# An antibody against a charged face of TusB

The antibody Fv studied here covers a surface of helices, strands and loops, where charged side chains surround hydrophobic patches. That surface belongs to the sulfurtransferase complex subunit TusB from Candidatus Lokiarchaeota.

Target: MQEKKKIVYLYGFSHTNDAKFDILFEIIQEHSQLNIDMIIIFLHDGVIGTSKRTLTTEKLRNLLNLPISVYALIPDIKARGMDPKTLNDKVKGIGYDQLVDVLVESEKIVSWM

Starting design: VH: QVQLVQSGGGLVKPGGSLRLSCAASGFTFSRSRMSWIRQAPGKGLEWVSDITAIRGTTEYADFVKGRLTISRDNVKNSMYLHMNSLRVEDTAVYYCARRLQGYFVWGQGTLVTVSA VL: EIVMTQSPGTLSLSPGETATLSCRASQMDDASFIAWYQQRRGQAPRLLIYGDSLRATDTPDRFRGSGSGTDFILTISRLEPEDFAVYYCQYSNDGISTFGQGTKLEIK

A model of the two together, with the target as the first chain:
């Protein structure tokens, strides 16, 4: 089996009322029709809104229903006083070493920070 | 097509040495974290060692005690397990594996038998 | 030290039945992942479930991973003859990886 190309999106902006998130969703939705393995990593302020304790926006919910891998950087969660145990069930927390592994394996890294 | 083709196993006496080889194809080896896992006959799976892609940082299970050394050659797309001071309890099938986020993709396995 | 405990050790069932295999971690770090593997006699392990509950590309939908906290379950519905094998769960974090001792699923 030939391995799919991996593209990683780093997203560091808040999810609520953010036109950048709408553009990201359209790009990912279009690429999900291709033979590309899409990965999203929420970091910086992008970790805000990934908790079950906050109301999950419709935009985030739609993104999480796509066949993609979604991560959030645990150090950034903790730095904002959030509890990683409250992450949305479809968002997986990762540490710095795991982040490096994902970035190193990726064909392309696109930063929205 | 992703492949991990292993070689270099065999029979060796206690205290002896072997080098296991794993040739990779179908993915970008130089960007992949790689591992060795072993399975003694009739027993479960046991992680042995890891090596990261770019820095080549290595990790070992406690039982290794400096006797086994993982290495990689990104030009040849190959990974190695250098085995020294082998003991009878090191008898196992040794699997080369690509380590991804929380899981492994496995080679076919290479039998190492350590017997007097 | 993370210890993964699988139960039962052996599970005897007939084709068409549903198997429930359990795996317990002694602790779970924030950046921990659970995977499940099938190993047929004489073969290398095959990935079934990763990221706690995601099916690998070639995994039939009758295989389902679930769980929370330290307790994880692999459910195999409508057992096929080829499903009778040994199953391993695996814990992974940034540094370590460790396996459960396995559950043998055998035909009754």
């Amino acid at each position: 089996m030939q391995e799919k190309k991996k593209i990683v999106y780093l997203y560091g902006f808040s999810h609520t009322n953010d036109a950048k998130f709408d553009i990201l969703f359209e790009i990912i939705q279009e690429h999900s029709q291709l033979n590309i393995d899409m990965i999203i990593i929420f970091l910086h302020d992008g970790v805000i809104g990934t908790s079950k304790r906050t109301l999950t926006t419709e935009k985030l919910r739609n993104l999480l229903n796509l066949p993609i891998s979604v991560y959030a950087l645990i150090p950034d969660i903790k730095a904002r006083g959030m509890d990683p145990k409250t992450l949305n069930d479809k968002v997986k927390g990762i540490g710095y070493d795991q982040l490096v592994d994902v970035l190193v394996e990726s064909e392309k890294i696109v930063s929205w920070m | 097509q992703v492949q991990l083709v292993q070689s270099g196993g065999g029979l060796v006496k206690p205290g002896g040495s072997l080098r296991l080889s794993c040739a990779a194809s179908g993915f970008t080896f130089s960007r992949s974290r790689m591992s060795w896992i072993r399975q003694a006959p009739g027993k479960g799976l046991e992680w042995v060692s890891d090596i990261t892609a770019i820095r080549g940082t290595t990790e070992y299970a406690d039982f290794v005690k400096g006797r086994l050394t993982i290495s990689r050659d990104n030009v040849k797309n190959s990974m190695y397990l250098h085995m020294n001071s082998l003991r009878v309890e090191d008898t196992a099938v040794y699997y080369c594996a690509r380590r991804l986020q929380g899981y492994f993709v496995w080679g076919q396995g290479t039998l190492v038998t350590v017997s007097a | 030290e993370i210890v993964m405990t699988q139960s039962p050790g052996t599970l005897s069932l007939s084709p068409g039945e549903t198997a429930t295999l359990s795996c317990r971690a002694s602790q779970m770090d924030d950046a921990s992942f659970i995977a499940w593997y099938q190993q047929r006699r004489g073969q290398a392990p095959r990935l079934l479930i990763y990221g706690d509950s995601l099916r690998a590309t070639d995994t039939p939908d009758r295989f389902r991973g679930s769980g929370s906290g330290t307790d994880f379950i692999l459910t195999i519905s409508r057992l096929e003859p080829e499903d009778f094998a040994v199953y391993y769960c695996q814990y992974s974090n940034d540094g370590i990886s460790t396996f459960g001792q396995g559950t043998k699923l055998e035909i009754k």

All structures and binding changes come from a prediction model's assessment of each interface, not from measurement. Numbering is sequential along each chain. Binder residues are marked heavy or light, and all others are the target's. The parent is the best design so far.

## The light-chain loops and the heavy-chain edge

Light Asp30 packs against Ile74 and Pro84 and pairs with Lys78 and Lys85, while light Asp94 bonds to the Gln98 backbone beside the like-charged Asp97. What happens with light Asp30 to Glu and light Asp94 to Asn?

The design ranks level with the parent, which stays. Light Asn94 removes the repulsion but loses the backbone bond, and light Glu30 loses Lys85, so gains and losses may cancel.

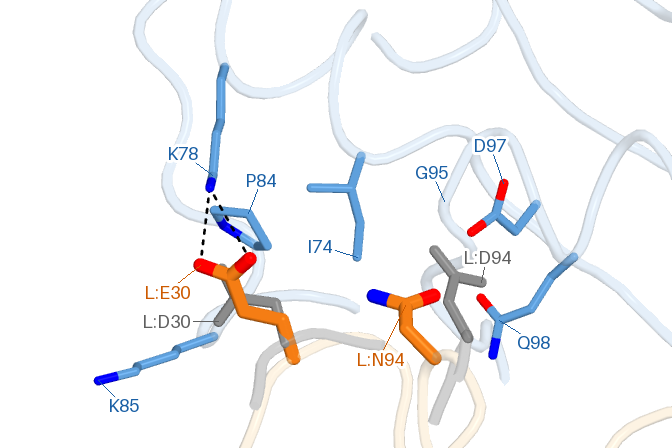
Light Asp30 to Glu and Asp94 to Asn near Lys78, Lys85 and Asp97, with old side chains gray, new ones orange and target residues blue. These views use one predicted model apiece and draw its polar contacts as dashes; a bond that most other predictions lack is treated as absent in the text.

Heavy Ser32 and heavy Leu100 graze Glu105, and light Ser32 bonds through its backbone to Lys92. How do heavy Ser32 to Lys, heavy Leu100 to Glu, light Ser32 to Asn and light Asp94 to Asn fare?

The prediction is essentially unchanged, and the parent stays. Heavy Lys32 forms a salt bridge with Glu105 but sits near Lys6, while heavy Glu100 approaches Glu105. These repulsions plausibly offset the attraction.

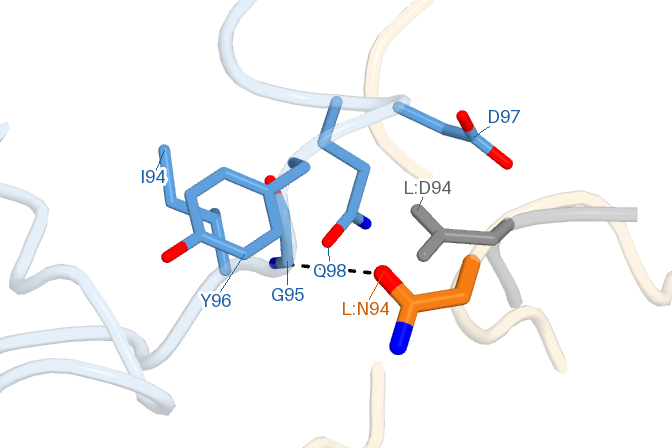
Light Asp94 to Asn beside Gly95, Asp97 and Gln98.

Heavy Gly26 brushes Glu3, and light Asp94 still faces Asp97. What follows from heavy Gly26 to Ile with light Asp94 to Gln?

This design ranks higher and becomes the parent. Heavy Ile26 bonds backbone to backbone with Glu3, and light Gln94 hydrogen-bonds to the Tyr96 and Asp97 backbones. Asparagine also removed the charge, so glutamine's reach may matter, although either mutation could be responsible.

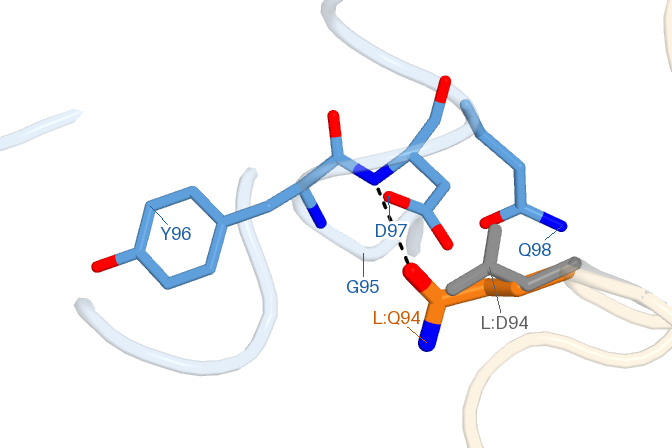
Light Asp94 to Gln with Gly95, Tyr96, Asp97 and Gln98.

Light Ser32 has its backbone bond to Lys92, and light Asn93 only skims Gln98. What do light Ser32 to Thr and light Asn93 to Leu do?

The pair scores far below the parent. No reliable binding arrangement emerges, so contacts cannot explain the drop.

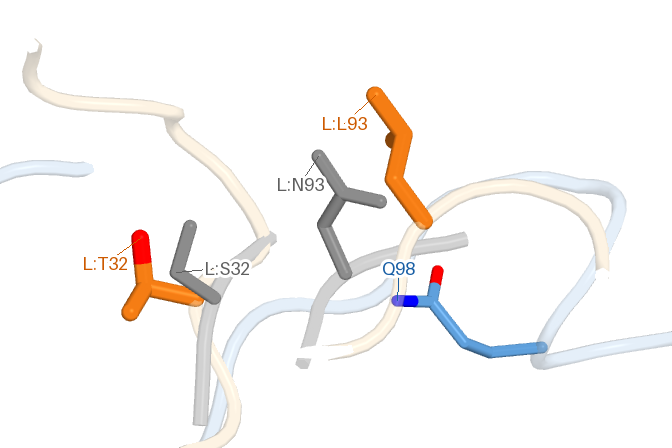
Light Ser32 to Thr and Asn93 to Leu, shown with Gln98.

## Around Tyr71, Ile74 and Gln98

Heavy Gln101 lies against Tyr71 and Val102, light Asp30 pairs with Lys78 and Lys85, light Ser32 bonds to Lys92, and light Ser92 has no steady partner. How does a design with heavy Gln101 to Val, light Asp30 to Tyr, light Ser32 to Asn and light Ser92 to Asp compare?

It comes out ahead in the prediction, and all four mutations are carried forward. Heavy Val101 rests on Tyr71, light Tyr30 covers Ile74 and Pro84, light Asp92 hydrogen-bonds to Gln98, and light Asn32 merely brushes Lys92. Hydrophobic packing and new polar contacts may outweigh the lost lysine bridges, but no mutation is tested alone.

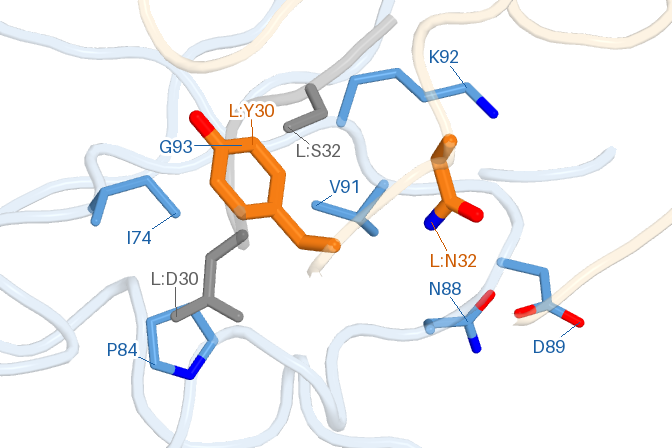
Light Asp30 to Tyr and Ser32 to Asn near Ile74, Pro84 and Lys92, with the old binder overlaid on the new pose.

Light Asn32 grazes Lys92, and light Gln94 now lies against Ile74 and Gly95. What is the effect of light Asn32 to Ser and light Gln94 to Asn?

The combination is computed to be unfavorable. Light Ser32 still grazes Lys92, but light Asn94 scarcely reaches the target, and light Asp92 loses its bond to Gln98. The shorter amide at light position 94 is the likelier cause.

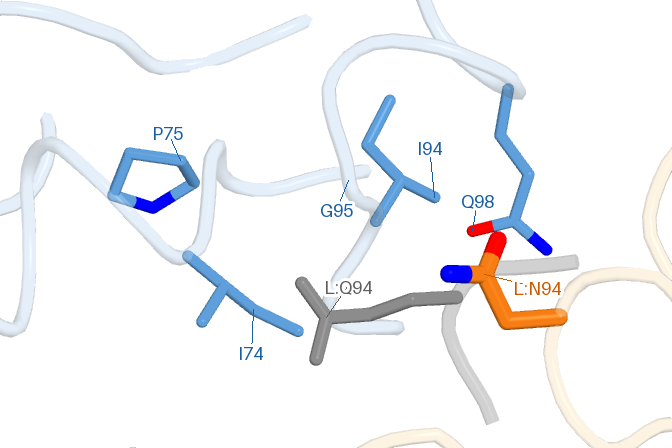
Light Gln94 to Asn near Ile74, Gly95 and Gln98.

With heavy Val101 on Tyr71 and light Asn32 near Lys92, what comes of heavy Val101 to Gln and light Asn32 to Gly?

The design ranks far lower. Heavy Gln101 leaves Tyr71 for Val102 and a hydrogen bond to Glu105, and the binder shifts, costing heavy Arg31 and heavy Ser32 their Glu105 contacts. The polar side chain may favor a different placement, though the flexible glycine could contribute.

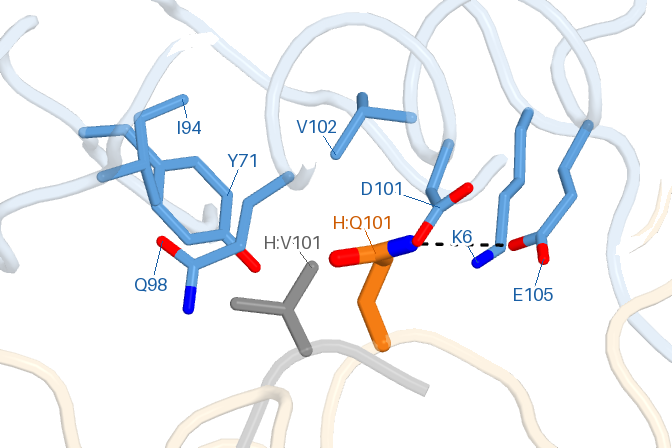
Heavy Val101 to Gln among Tyr71, Val102 and Glu105.

Light Phe33 packs against Tyr71, Lys92 and Ile94, and light Gln94 against Ile74 and Gly95. Where do light Phe33 to Ala and light Gln94 to Asn lead?

They are predicted to weaken binding. Light Ala33 has no steady contact, light Asn94 only skims Gln98, and light Asp92 again loses its hydrogen bond. That repetition casts suspicion on the asparagine and leaves the alanine's effect open.

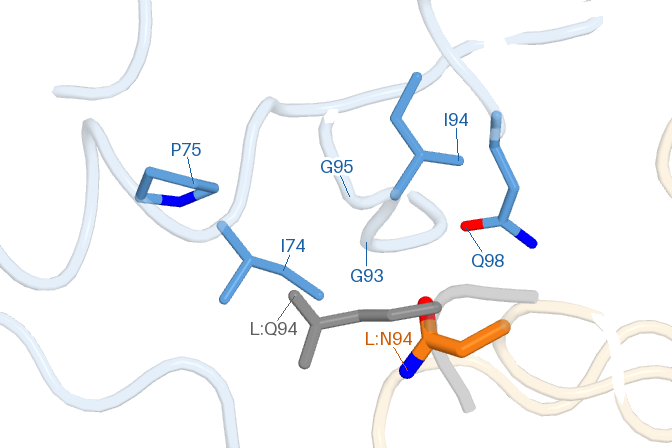
Light Gln94 to Asn with Ile74, Ile94, Gly95 and Gln98.

## Around Glu105 and Lys85

Heavy Arg98 forms salt bridges with Glu3 and Glu105, while heavy Phe27, light Asp29 and light Gly95 graze Glu3, Lys85 and Gln98, respectively. What results from heavy Phe27 to Val, heavy Arg98 to Leu, light Asp29 to Glu and light Gly95 to Ala?

The design falls far behind in the prediction and cannot be placed reliably. Leucine cannot pair with the glutamates, a plausible cause, although replacing glycine could also strain the light-chain loop.

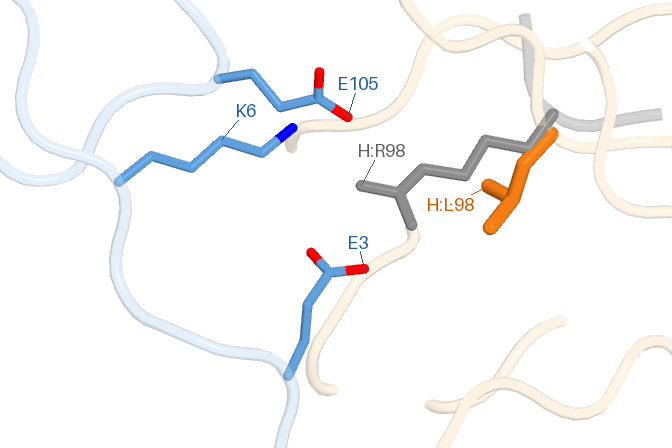
Heavy Arg98 to Leu near Glu3, Lys6 and Glu105, drawn on the parent's pose.

Light Met28 rests on Lys85, which light Asp29 just reaches. How do light Met28 to Phe and light Asp29 to Thr perform?

They score below the parent. Light Phe28 keeps the Lys85 contact, while light Thr29 has no steady partner. Losing a negative charge near the lysine may matter, but the contacts give no clear explanation.

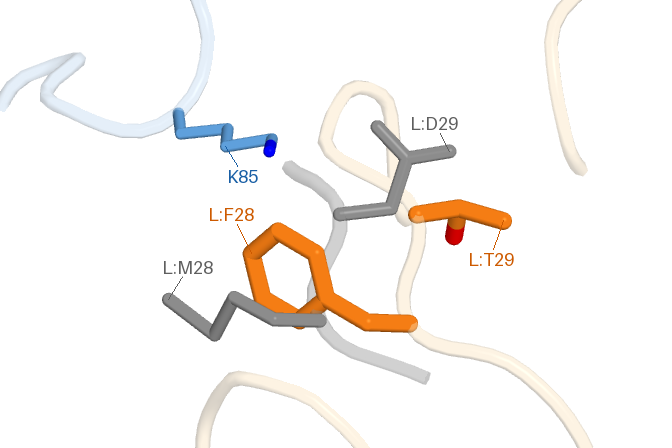
Light Met28 to Phe and Asp29 to Thr beside Lys85.

Heavy Arg98 holds its glutamates, and light Asp29, light Gly51 and light Gly95 skim Lys85, Lys92 and Gln98, respectively. What about heavy Arg98 to Lys with light Asp29 to Gly, light Gly51 to Lys and light Gly95 to Ser?

This set is computed to be strongly unfavorable, with no dependable complex. Lysine keeps the charge but may not span both glutamates as arginine's broad head does. Repulsion between light Lys51 and Lys92, or losing light Gly95 again, could equally be responsible.

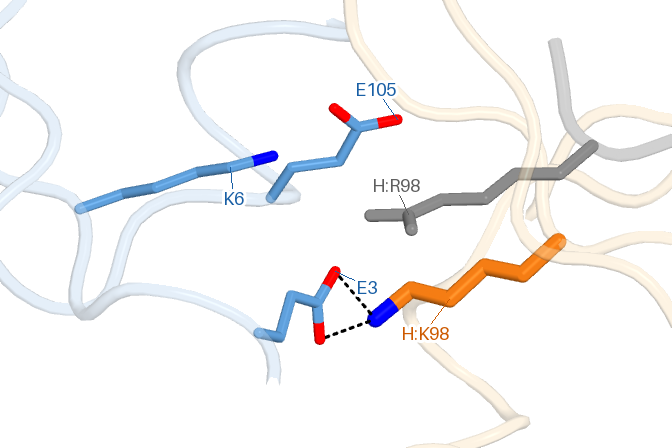
Heavy Arg98 to Lys with Glu3, Lys6 and Glu105.

Heavy Arg31 lies along Val104 and Glu105 and bonds to the Ser106 backbone. Heavy Ile26 brushes the target's N-terminus, heavy Ala53 grazes Val104, and light Asp92 bonds to Gln98. What happens with heavy Ile26 to Val, heavy Arg31 to Tyr, heavy Ala53 to Val and light Asp92 to Thr?

The design ranks much lower. The binder moves, heavy Tyr31 hardly meets Val104, and the other new residues have no steady contact. Losing the arginine and aspartate hydrogen bonds may loosen both chains at once.

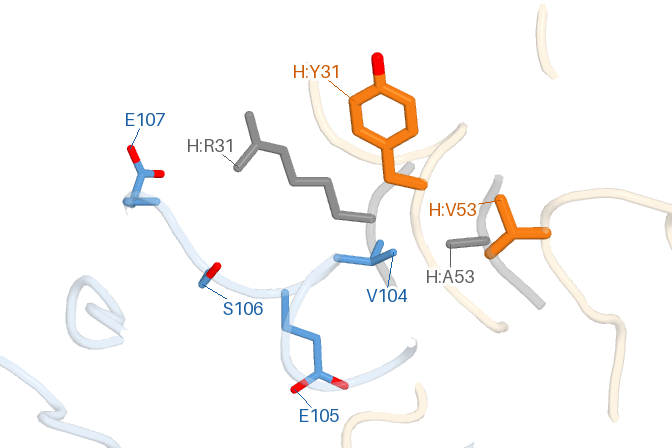
Heavy Arg31 to Tyr and Ala53 to Val near Val104, Glu105 and Ser106.

Heavy Val101 sits on Tyr71, and light Asn32 skims Lys92. How does the prediction respond to heavy Val101 to Ser and light Asn32 to Trp?

Binding is predicted to weaken greatly. Heavy Ser101 hydrogen-bonds to Glu105, light Trp32 bonds through its backbone to Lys92, and the binder shifts. This echoes heavy Val101 to Gln and suggests that a polar residue here draws the loop off Tyr71, but both designs also replace light Asn32.

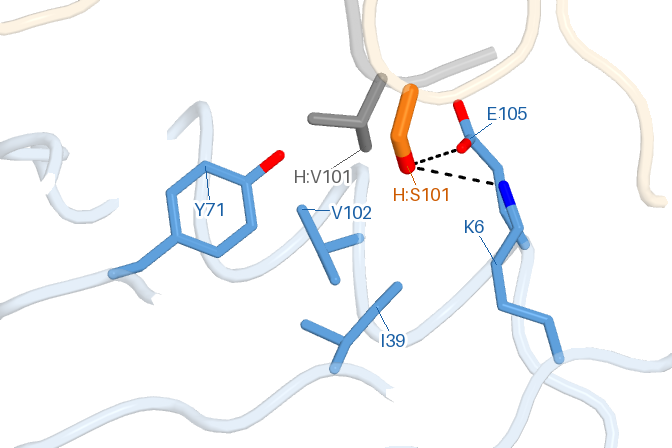
Heavy Val101 to Ser near Tyr71 and Glu105, with the old binder overlaid on the new pose.

## The stretch from Pro84 to Gly93

Light Phe33 contacts Tyr71, Lys92 and Ile94, whereas light Leu54 has no steady partner. What do light Phe33 to Ala and light Leu54 to Asn bring?

The design scores above the parent and replaces it. Light Ala33 only grazes Lys92, and light Asn54 has no steady contact. Light Asp52 loses its salt bridge to Lys92, which now meets heavy Val101 and light Asp92. Removing the ring may let neighboring loops settle closer, though the asparagine could help indirectly.

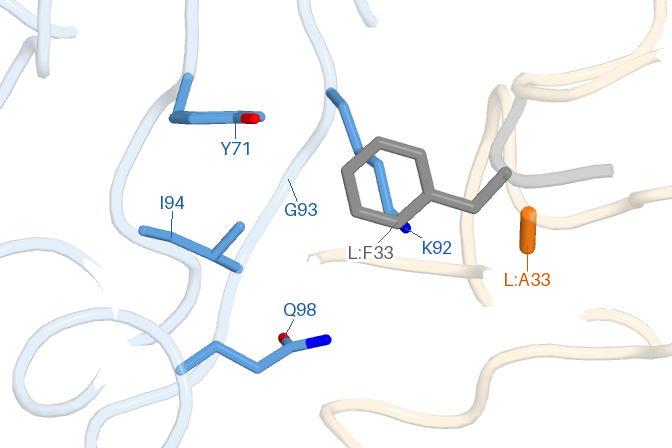
Light Phe33 to Ala beside Tyr71, Lys92 and Ile94.

Heavy Ile26 bonds backbone to backbone with Glu3, and light Tyr30 covers Ile74 and Pro84. How do heavy Ile26 to Arg and light Tyr30 to Asn compare?

They rank about even with the parent, which stays. Heavy Arg26 lies against Met1, and light Asn30 hydrogen-bonds to the Gly93 backbone, apparently a fair exchange of contacts.

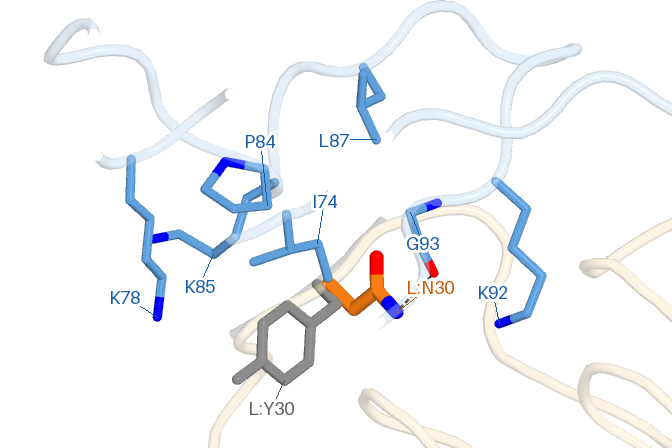
Light Tyr30 to Asn among Ile74, Pro84 and Gly93.

Light Asn32 now bonds to the Asn88 and Val91 backbones and touches Asp89, while light Gln94 packs against Ile74 and Gly95. What follows from light Asn32 to Glu and light Gln94 to Ser?

The design comes out far behind in the prediction. Both new residues make only glancing contact, light Ala31 loses Pro84 and Lys85, and light Asp92 loses its bridge to Lys92. Glutamate lacks asparagine's side-chain hydrogen-bond donor and may be repelled by Asp89, while serine is probably too short to reach Ile74.

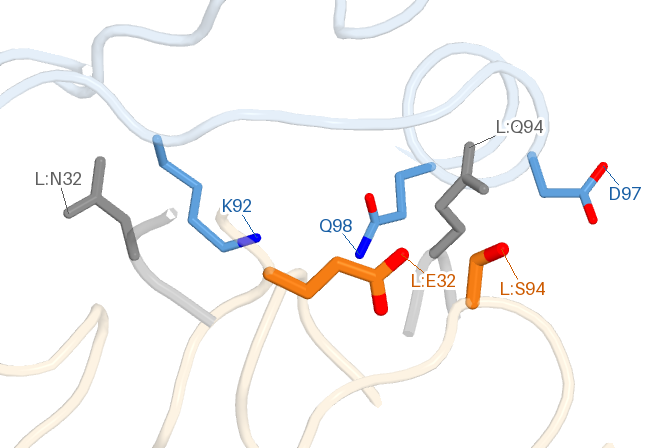
Light Asn32 to Glu and Gln94 to Ser near Lys92, Asp97 and Gln98, with the old binder overlaid on the new pose.

## The whole interface

The best design is the one that adds light Ala33 and Asn54 to heavy Ile26 and Val101 and light Tyr30, Asn32, Asp92 and Gln94. It ranks far higher than the start, with a confidently predicted interface.

Final design: VH: QVQLVQSGGGLVKPGGSLRLSCAASIFTFSRSRMSWIRQAPGKGLEWVSDITAIRGTTEYADFVKGRLTISRDNVKNSMYLHMNSLRVEDTAVYYCARRLVGYFVWGQGTLVTVSA VL: EIVMTQSPGTLSLSPGETATLSCRASQMDYANAIAWYQQRRGQAPRLLIYGDSNRATDTPDRFRGSGSGTDFILTISRLEPEDFAVYYCQYDNQGISTFGQGTKLEIK

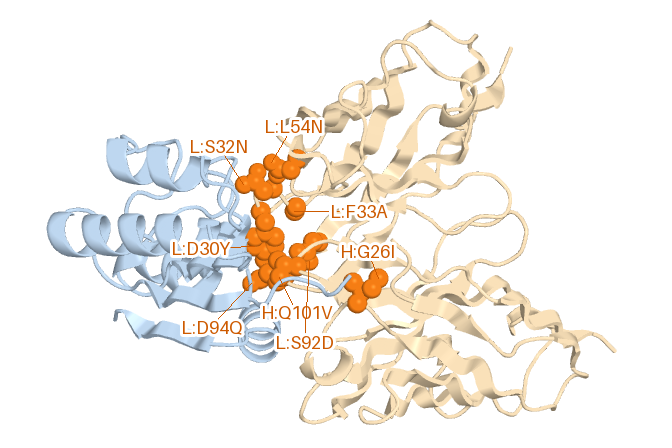
The final complex, with the target pale blue, the binder pale orange and mutated side chains as orange spheres.

Because mutations come in groups, preferences at single positions are inferences. On the heavy chain, the predictions favor arginines at 31, 33 and 98, facing the Val104 and Ser106 backbones, Asp101, and the Glu3 and Glu105 pair, respectively. They also favor a compact hydrophobic residue at heavy 101 against Tyr71.

On the light chain, they favor asparagine at 32 for backbone hydrogen bonds, aspartate at 92 for Lys92 and Gln98, and glutamine's reach at 94. Light 30 accepts tyrosine or asparagine, and light 33 can be small. They disfavor designs that shorten light Gln94, put an acid at light 32, make heavy Val101 polar, or replace heavy Arg31 or heavy Arg98.